Side-chain recognition between a minibinder and a putative restriction endonuclease domain

The target was a putative restriction endonuclease domain-containing protein from Cyanobacteriota, represented by this sequence: MLITKPRFQTFAEYLQYEDNSEESYELFNGELVEMPPESGLNFQIANRLFLVFALMLGTDRVRGHGLELEVRGEPKNRYPDLTIIREEHIQLLSQRNTILLSMSPPLLVLEVVSPGEIQRERDYIAKRIQYQDCGIPEYWIVDPQTQTILVLELRGNTYTKIGNFSNDDLVKSPGFKELNLKVFDVFNS

The starting design was a 90-residue minibinder: SELDEDFPSKDLNAQFEKIVKLIFKIYRAAVESGDDNFDKLVDFLSDRFGFDIKGKTKFELFVDGFLFVGKNATRAFFAELYEFIKKLLQ

The predicted pose of the binder on its target:
């Protein structure tokens, strides 16, 4: 007999679930899906980006892959590789590191693309749609395979491309104009 | 206090975030009050894991040390680093 995880119809029902594991779950069509371990490359790139933003904003304003973000669609939640949160979120997240749809959206979310075509389509298409629908002002797709950073800005209800930066380009962030970050340094530090 | 919380045993992201908050705290103490725990942390990374300290300013050591921690992101490395930081701050 197989022991299976419980099912939940809503994210609110899932939020009351505790199984004493350290596992992160996505709620997909009523089922809990365990998130895979993060790669060492993702840690390197995420660490560099965390340092850059934490030096600008302080460590309380930047969250790594441990932040849970409620989204519409399936799965009902995501764990972005890095999230820049609002000042008001600092206290709201003190008990659970989860941004709900009832809260203001975070200011910026980024994903470091994992190898594989499914993973690429997820970051460039599926997550883009979900983050756009959440009203997140800025979404970055950090792609180690192409060594590019695609910056998207929410204008109205749709993400508009600011740029797909590479090589010695400075990354242009509409929300963080004082950012001094070369694409080369993200991938090659 | 971050030291009173249990250190995650499996979640590499949770381990990383706890460690980097402590590294920032240790660095700020060195800059603001001259506390020597940052120098001890740098020496530990150098002696134990081969972190290169030659010819670097305190700020360069902080930046490069922070990035070194990310480059060596394993459960074993984080556990050892956390235990050192824990002893350092008691």
């Amino acid at each position: 007999m197989l022991i299976t995880k419980p099912r939940f119809q809503t994210f609110a029902e899932y939020l009351q679930y505790e199984d004493n594991s350290e596992e992160s779950y996505e709620l997909f069509n009523g089922e809990l899906v365990e998130m895979p371990p993060e790669s060492g490359l993702n840690f390197q790139i995420a660490n560099r980006l965390f340092l850059v933003f934490a030096l600008m904003l302080g460590t309380d304003r930047v969250r790594g892959h441990g932040l849970e973000l409620e989204v519409r669609g399936e799965p009902k939640n995501r764990y972005p590789d890095l999230t820049i949160i609002r000042e008001e979120h600092i206290q709201l997240l003190s008990q659970r590191n989860t941004i709900l749809l009832s809260m203001s959206p975070p200011l910026l979310v980024l994903e470091v693309v994992s190898p594989g075509e499914i993973q690429r389509e997820r970051d460039y298409i599926a997550k883009r749609i979900q983050y756009q629908d959440c009203g997140i002002p800025e979404y970055w797709i950090v792609d180690p395979q192409t060594q590019t950073i695609l910056v998207l800005e929410l204008r109205g209800n749709t993400y508009t491309k600011i740029g797909n930066f590479s090589n010695d380009d400075l990354v242009k962030s509409p929300g963080f104009k004082e950012l001094n970050l070369k694409v080369f340094d993200v991938f090659n530090s | 206090s971050e030291l009173d919380e249990d250190f995650p045993s499996k979640d590499l992201n949770a381990q990383f975030e706890k460690i980097v908050k402590l590294i920032f705290k240790i660095y700020r103490a060195a800059v603001e009050s001259g506390d020597d725990n940052f120098d001890k942390l740098v020496d530990f990374l150098s002696d134990r894991f081969g972190f290169d300290i030659k010819g670097k300013t305190k700020f360069e050591l902080f930046v490069d040390g922070f990035l070194f921690v990310g480059k060596n992101a394993t459960r074993a490395f984080f556990a050892e680093l956390y235990e050192f930081i824990k002893k350092l701050l008691q």

The site combined a helical face of the target with nearby loops. The helical face offered nonpolar side chains, F43, F50, L51, A54 and L55, among the polar Q44, N47, R48 and T59, and the binder laid its first and third helices against it. Target loop residues R63, G64 and H65 also lay beside binder helix 1, while target E22 met the loop leading into that helix.

All structures and binding outcomes described here were predicted by computation, and none was measured. Each step made one mutation in the template, meaning the best design up to that point, and was judged against it.

Our model estimated that the first mutation, L67E in binder helix 3, left binding about the same. Leucine had rested against target R48 and L51. Glutamate stayed against R48 and formed a salt bridge with it, but lost L51. The ion pair may have roughly repaid the lost nonpolar contact, and the starting design remained the template.

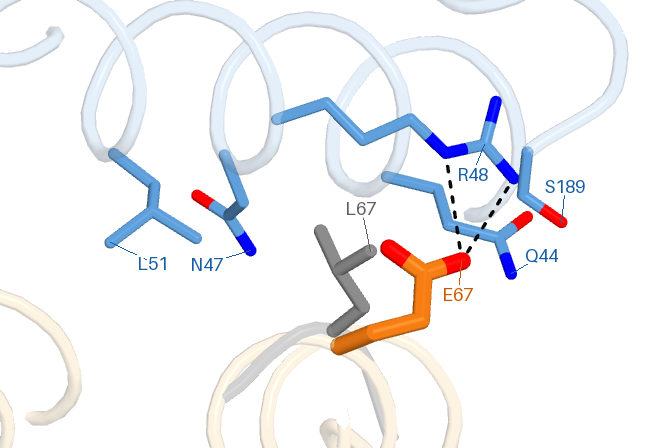
L67E beside target R48 and L51, with the old side chain in gray, the new one in orange and target residues in blue. Only one of the repeated predictions is pictured each time, with dashes for its possible hydrogen bonds; some don't hold up in repeat predictions, and the text doesn't count them.

For the binder carrying G70H, also in helix 3, predicted association was strongly disfavored relative to the template. Glycine had only grazed target F43, Q44 and N47, and with histidine the binder could not be placed reliably. The imidazole ring may have been too bulky or too polar for a position so close to the target helix.

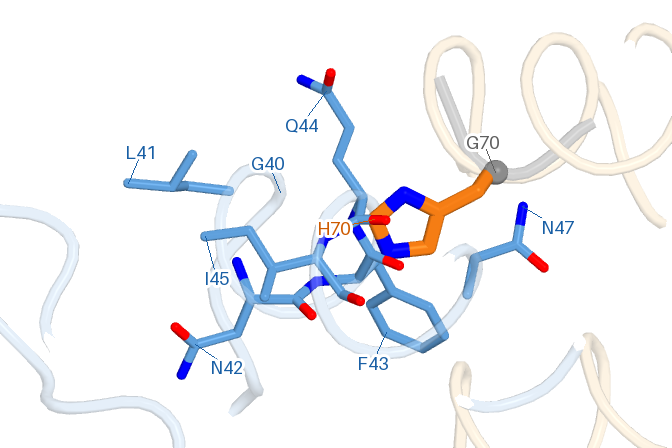
G70H overlaid on the template's pose, near target F43, Q44 and N47.

E17G, in binder helix 1, was predicted to disfavor complex formation heavily. The glutamate had lain against target G64 and hydrogen-bonded to its backbone, whereas the variant gave no dependable bound structure. Glycine has no side chain to make that bond and also tends to loosen helices, so either effect could have contributed.

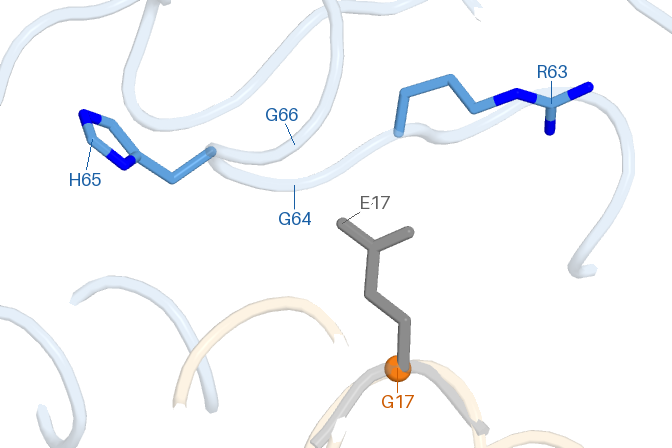
E17G overlaid on the template's pose, near target R63, G64 and H65.

When D11S was introduced into the loop before binder helix 1, modelled binding improved. Aspartate had made a backbone hydrogen bond to target E22, which serine only brushed. Elsewhere, binder N13, F59 and F78 gained contacts with target E38, L55 and F43, respectively, and binder K21 no longer sat close to the like-charged target R63. Removing a negative charge near E22 plausibly let the binder settle more comfortably. This variant became the template.

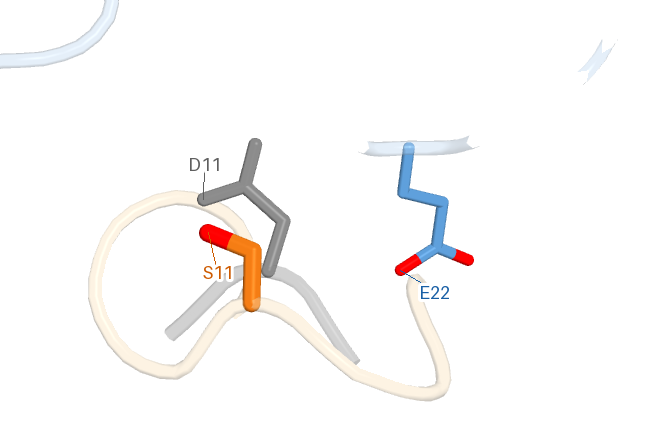
D11S beside target E22.

All told, the F24M variant was predicted to bind much more weakly. In binder helix 1, phenylalanine had covered target L51, A54 and T59. Methionine kept A54 and T59 but lost L51, and binder F59 parted from target L55. A flexible chain was apparently a poor substitute for the broad, rigid ring, although both are hydrophobic.

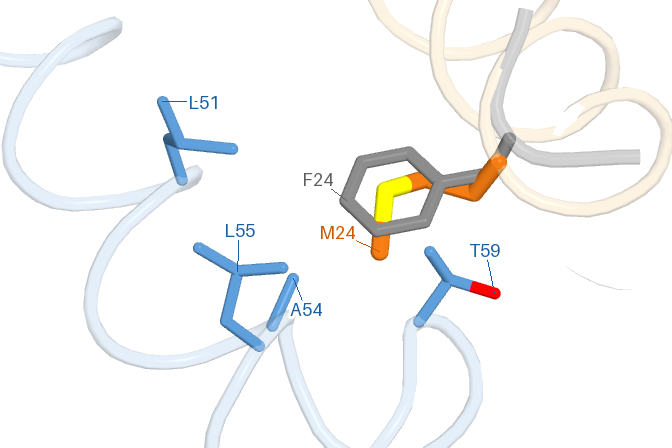
F24M among target L51, A54, L55 and T59.

The model estimated that V63L, in binder helix 3, diminished binding. Valine had made glancing contact with target L51, and leucine reached both L51 and L55 without fitting snugly against either. Binder F59 again lost its contact with target L55, suggesting that the longer side chain disturbed neighboring packing while adding little of its own.

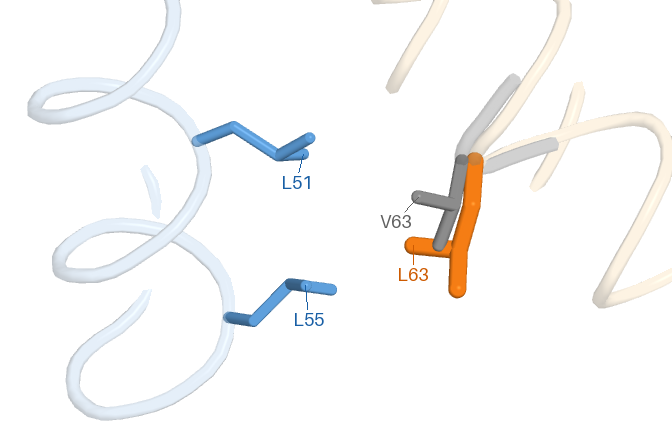
V63L beside target L51 and L55.

With N13Y in binder helix 1, computed association was on par with the template. Asparagine had contacted target E38 and H65, and tyrosine kept both while adding F43. However, binder F78 lost that same target ring, and binder K21 moved back near target R63. The gains and losses may have cancelled, and asparagine was retained.

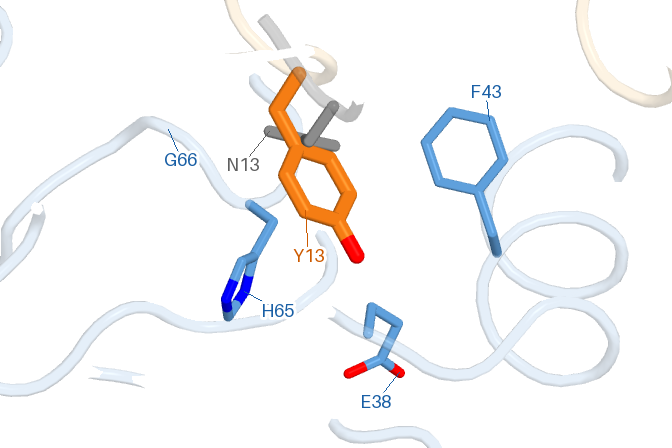
N13Y among target E38, F43 and H65.

F16I, in binder helix 1, was expected to disfavor complex formation sharply. Phenylalanine had leaned on target F43 and N47, but the isoleucine variant had no trustworthy placement on the target. Its shorter, beta-branched side chain probably could not reproduce the reach and flat surface of the ring.

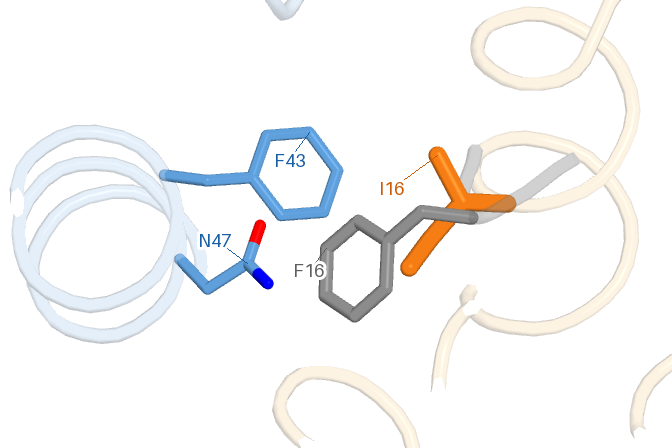
F16I beside target F43 and N47.

When N13D was made in the template, predicted binding was greatly weakened. Asparagine had sat against target E38 and H65, and with aspartate the bound arrangement became uncertain. Because the two side chains are nearly identical in shape, and the much larger but neutral tyrosine had been tolerated, repulsion from target E38 was the likeliest cause.

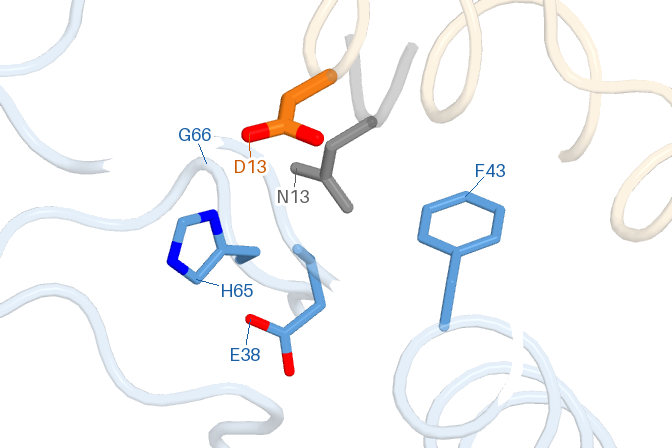
N13D among target E38, F43 and H65.

Overall, the K10N variant bound far more weakly in the model. This binder loop residue had made a backbone hydrogen bond to target E22, and no reliable complex emerged after the mutation. Asparagine could in principle make the same bond, so that contact alone did not explain the result. The loss of a positive charge near target E22 and E23 may have mattered.

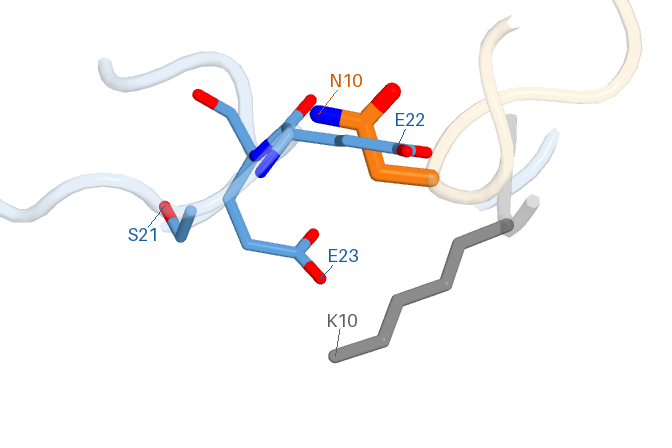
K10N overlaid on the template's pose, near target S21, E22 and E23.

Our model estimated that V20E, in binder helix 1, severely diminished binding. Valine had rested on target F50, whereas the glutamate variant found no convincing position. Burying a carboxylate against a nonpolar ring costs it its surrounding water and offers no compensating charge, which probably accounted for the loss.

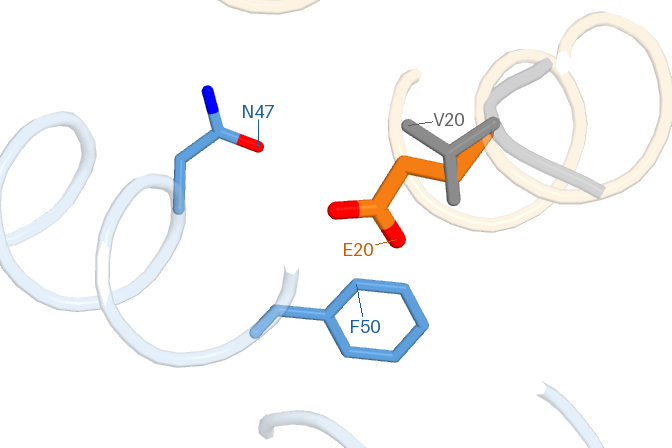
V20E beside target N47 and F50.

For the binder carrying E17K, modelled association was strongly disfavored. In the current template, the glutamate lay against target G64 and hydrogen-bonded to the backbone of both G64 and H65. With lysine, the complex could not be modelled with confidence. Lysine cannot accept hydrogen bonds as a carboxylate does, and it may also have been repelled by target R63. Together with E17G, this pointed to a need for an acceptor facing the target loop.

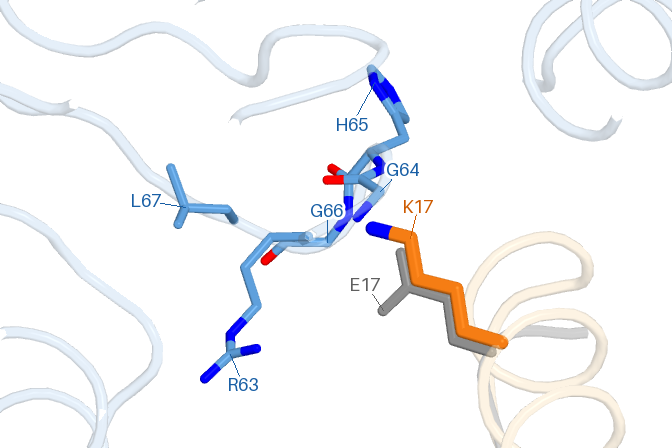
E17K overlaid on the template's pose, near target R63, G64 and H65.

G70V was predicted to favor complex formation by a wide margin. Where glycine had scarcely reached target F43, Q44 and N47, valine fitted against them, and binder K10 also settled against target E22. Set beside the histidine result, this suggested a small hollow that a compact nonpolar group could fill. G70V joined D11S in the template.

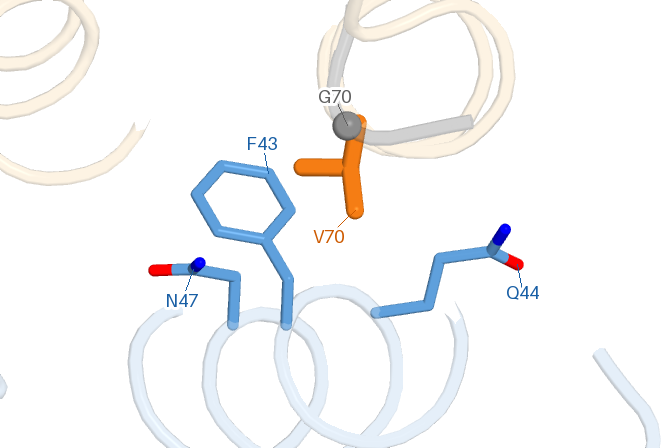
G70V among target F43, Q44 and N47.

When F66L was introduced into binder helix 3, computed binding improved. Both the template's phenylalanine and the new leucine contacted target L51, so the differences lay elsewhere. Binder L12 gained target F43, binder F16 gained target F50, and binder N13 formed a hydrogen bond to target N47. In exchange, binder F24, F59 and L67 lost contacts with target L51, L55 and R48, respectively. The smaller side chain may have allowed the start of helix 1 to seat more closely. F66L was carried forward.

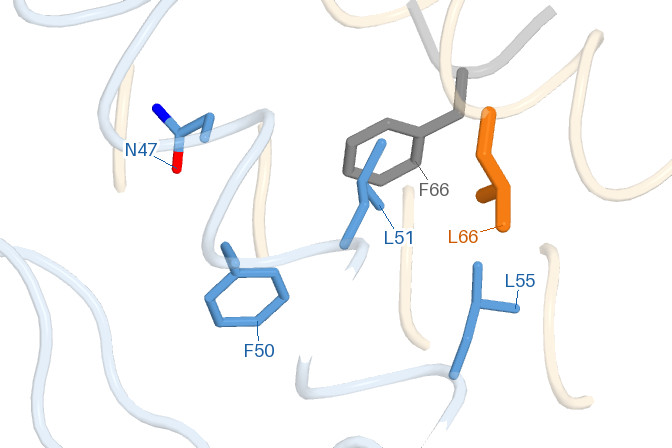
F66L among target N47, F50, L51 and L55.

All told, the F16T variant was expected to bind far more weakly. Binder F16 by now spanned target F43, N47, F50 and L51, while threonine merely skimmed F43 and N47. The binder also lost a hydrogen bond from S9 and the packing of K10, both with target E22, along with the bond from N13 to target N47. The large ring thus seemed to help hold other binder residues in place.

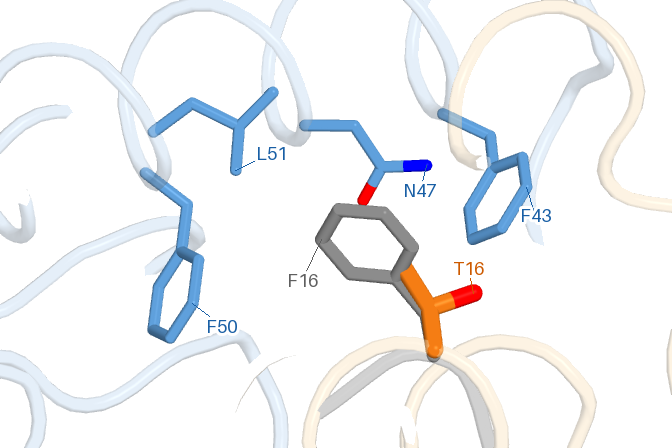
F16T among target F43, N47, F50 and L51.

The model estimated that L12M, at the start of binder helix 1, made no appreciable difference to binding. Leucine and methionine each lay against target F43, and no other contacts changed. Either nonpolar chain appeared adequate here, and the template kept leucine.

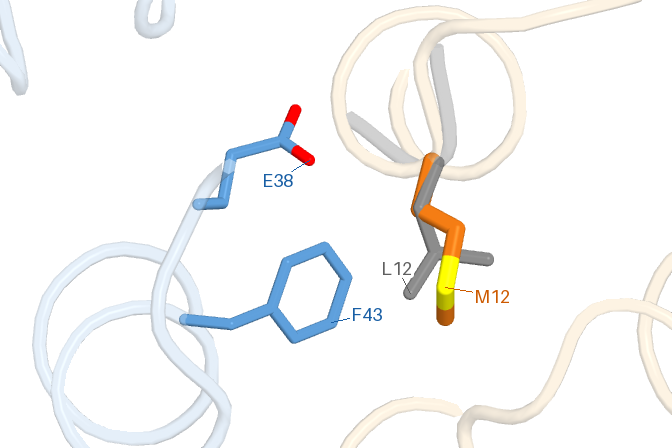
L12M beside target E38 and F43.

For the binder carrying F16Y, predicted association was disfavored relative to the template, though not drastically. Tyrosine preserved the contacts with target F43, N47, F50 and L51 and added a hydrogen bond to the N47 backbone, so the contacts did not explain the decline. One possibility was that burying the hydroxyl cost more than the new bond returned. Phenylalanine was retained.

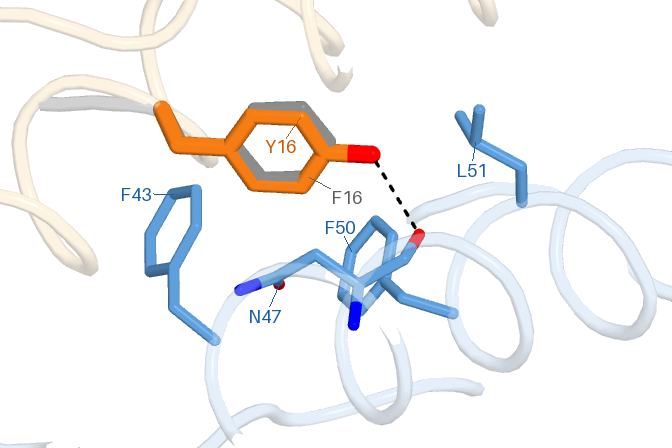
F16Y among target F43, N47, F50 and L51.

The best design overall carried D11S, F66L and G70V. It was predicted to bind far better than the starting design, through a confidently modelled interface, and had this sequence: SELDEDFPSKSLNAQFEKIVKLIFKIYRAAVESGDDNFDKLVDFLSDRFGFDIKGKTKFELFVDGLLFVVKNATRAFFAELYEFIKKLLQ

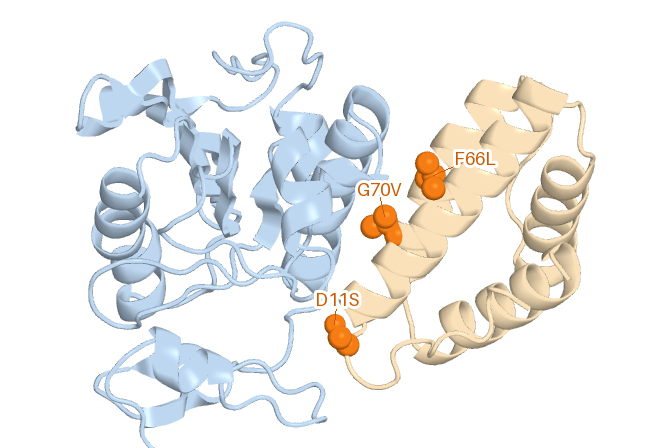
The final complex, with the target in pale blue, the binder in pale orange, and binder S11, L66 and V70 as orange spheres.

The predictions favored a binder that covered the target's helical face with nonpolar side chains of well-matched size. On binder helix 1, that meant phenylalanine at position 16, against target F43, N47, F50 and L51, valine at 20, against target F50 and L51, and phenylalanine at 24, against target A54, L55 and T59. On helix 3, it meant valine at 63, leucine at 66 and especially valine at 70, which in the final complex lay against target Q44, N47 and L51 and made a backbone hydrogen bond to Q44.

Around this core, the favored binder had glutamate at 17 to bond with the target backbone at G64, an uncharged residue at 13 beside target E38, and lysine at 10 with serine at 11 in the loop facing target E22. Binder positions 12 and 67 each tolerated the one alternative tried. The predictions argued against acidic residues at binder positions 11, 13 and 20, glycine or lysine at 17, asparagine at 10, leucine at 63 and histidine at 70. They also disfavored giving up the ring at 16 or 24, or adding a hydroxyl at 16, even when it brought an extra hydrogen bond.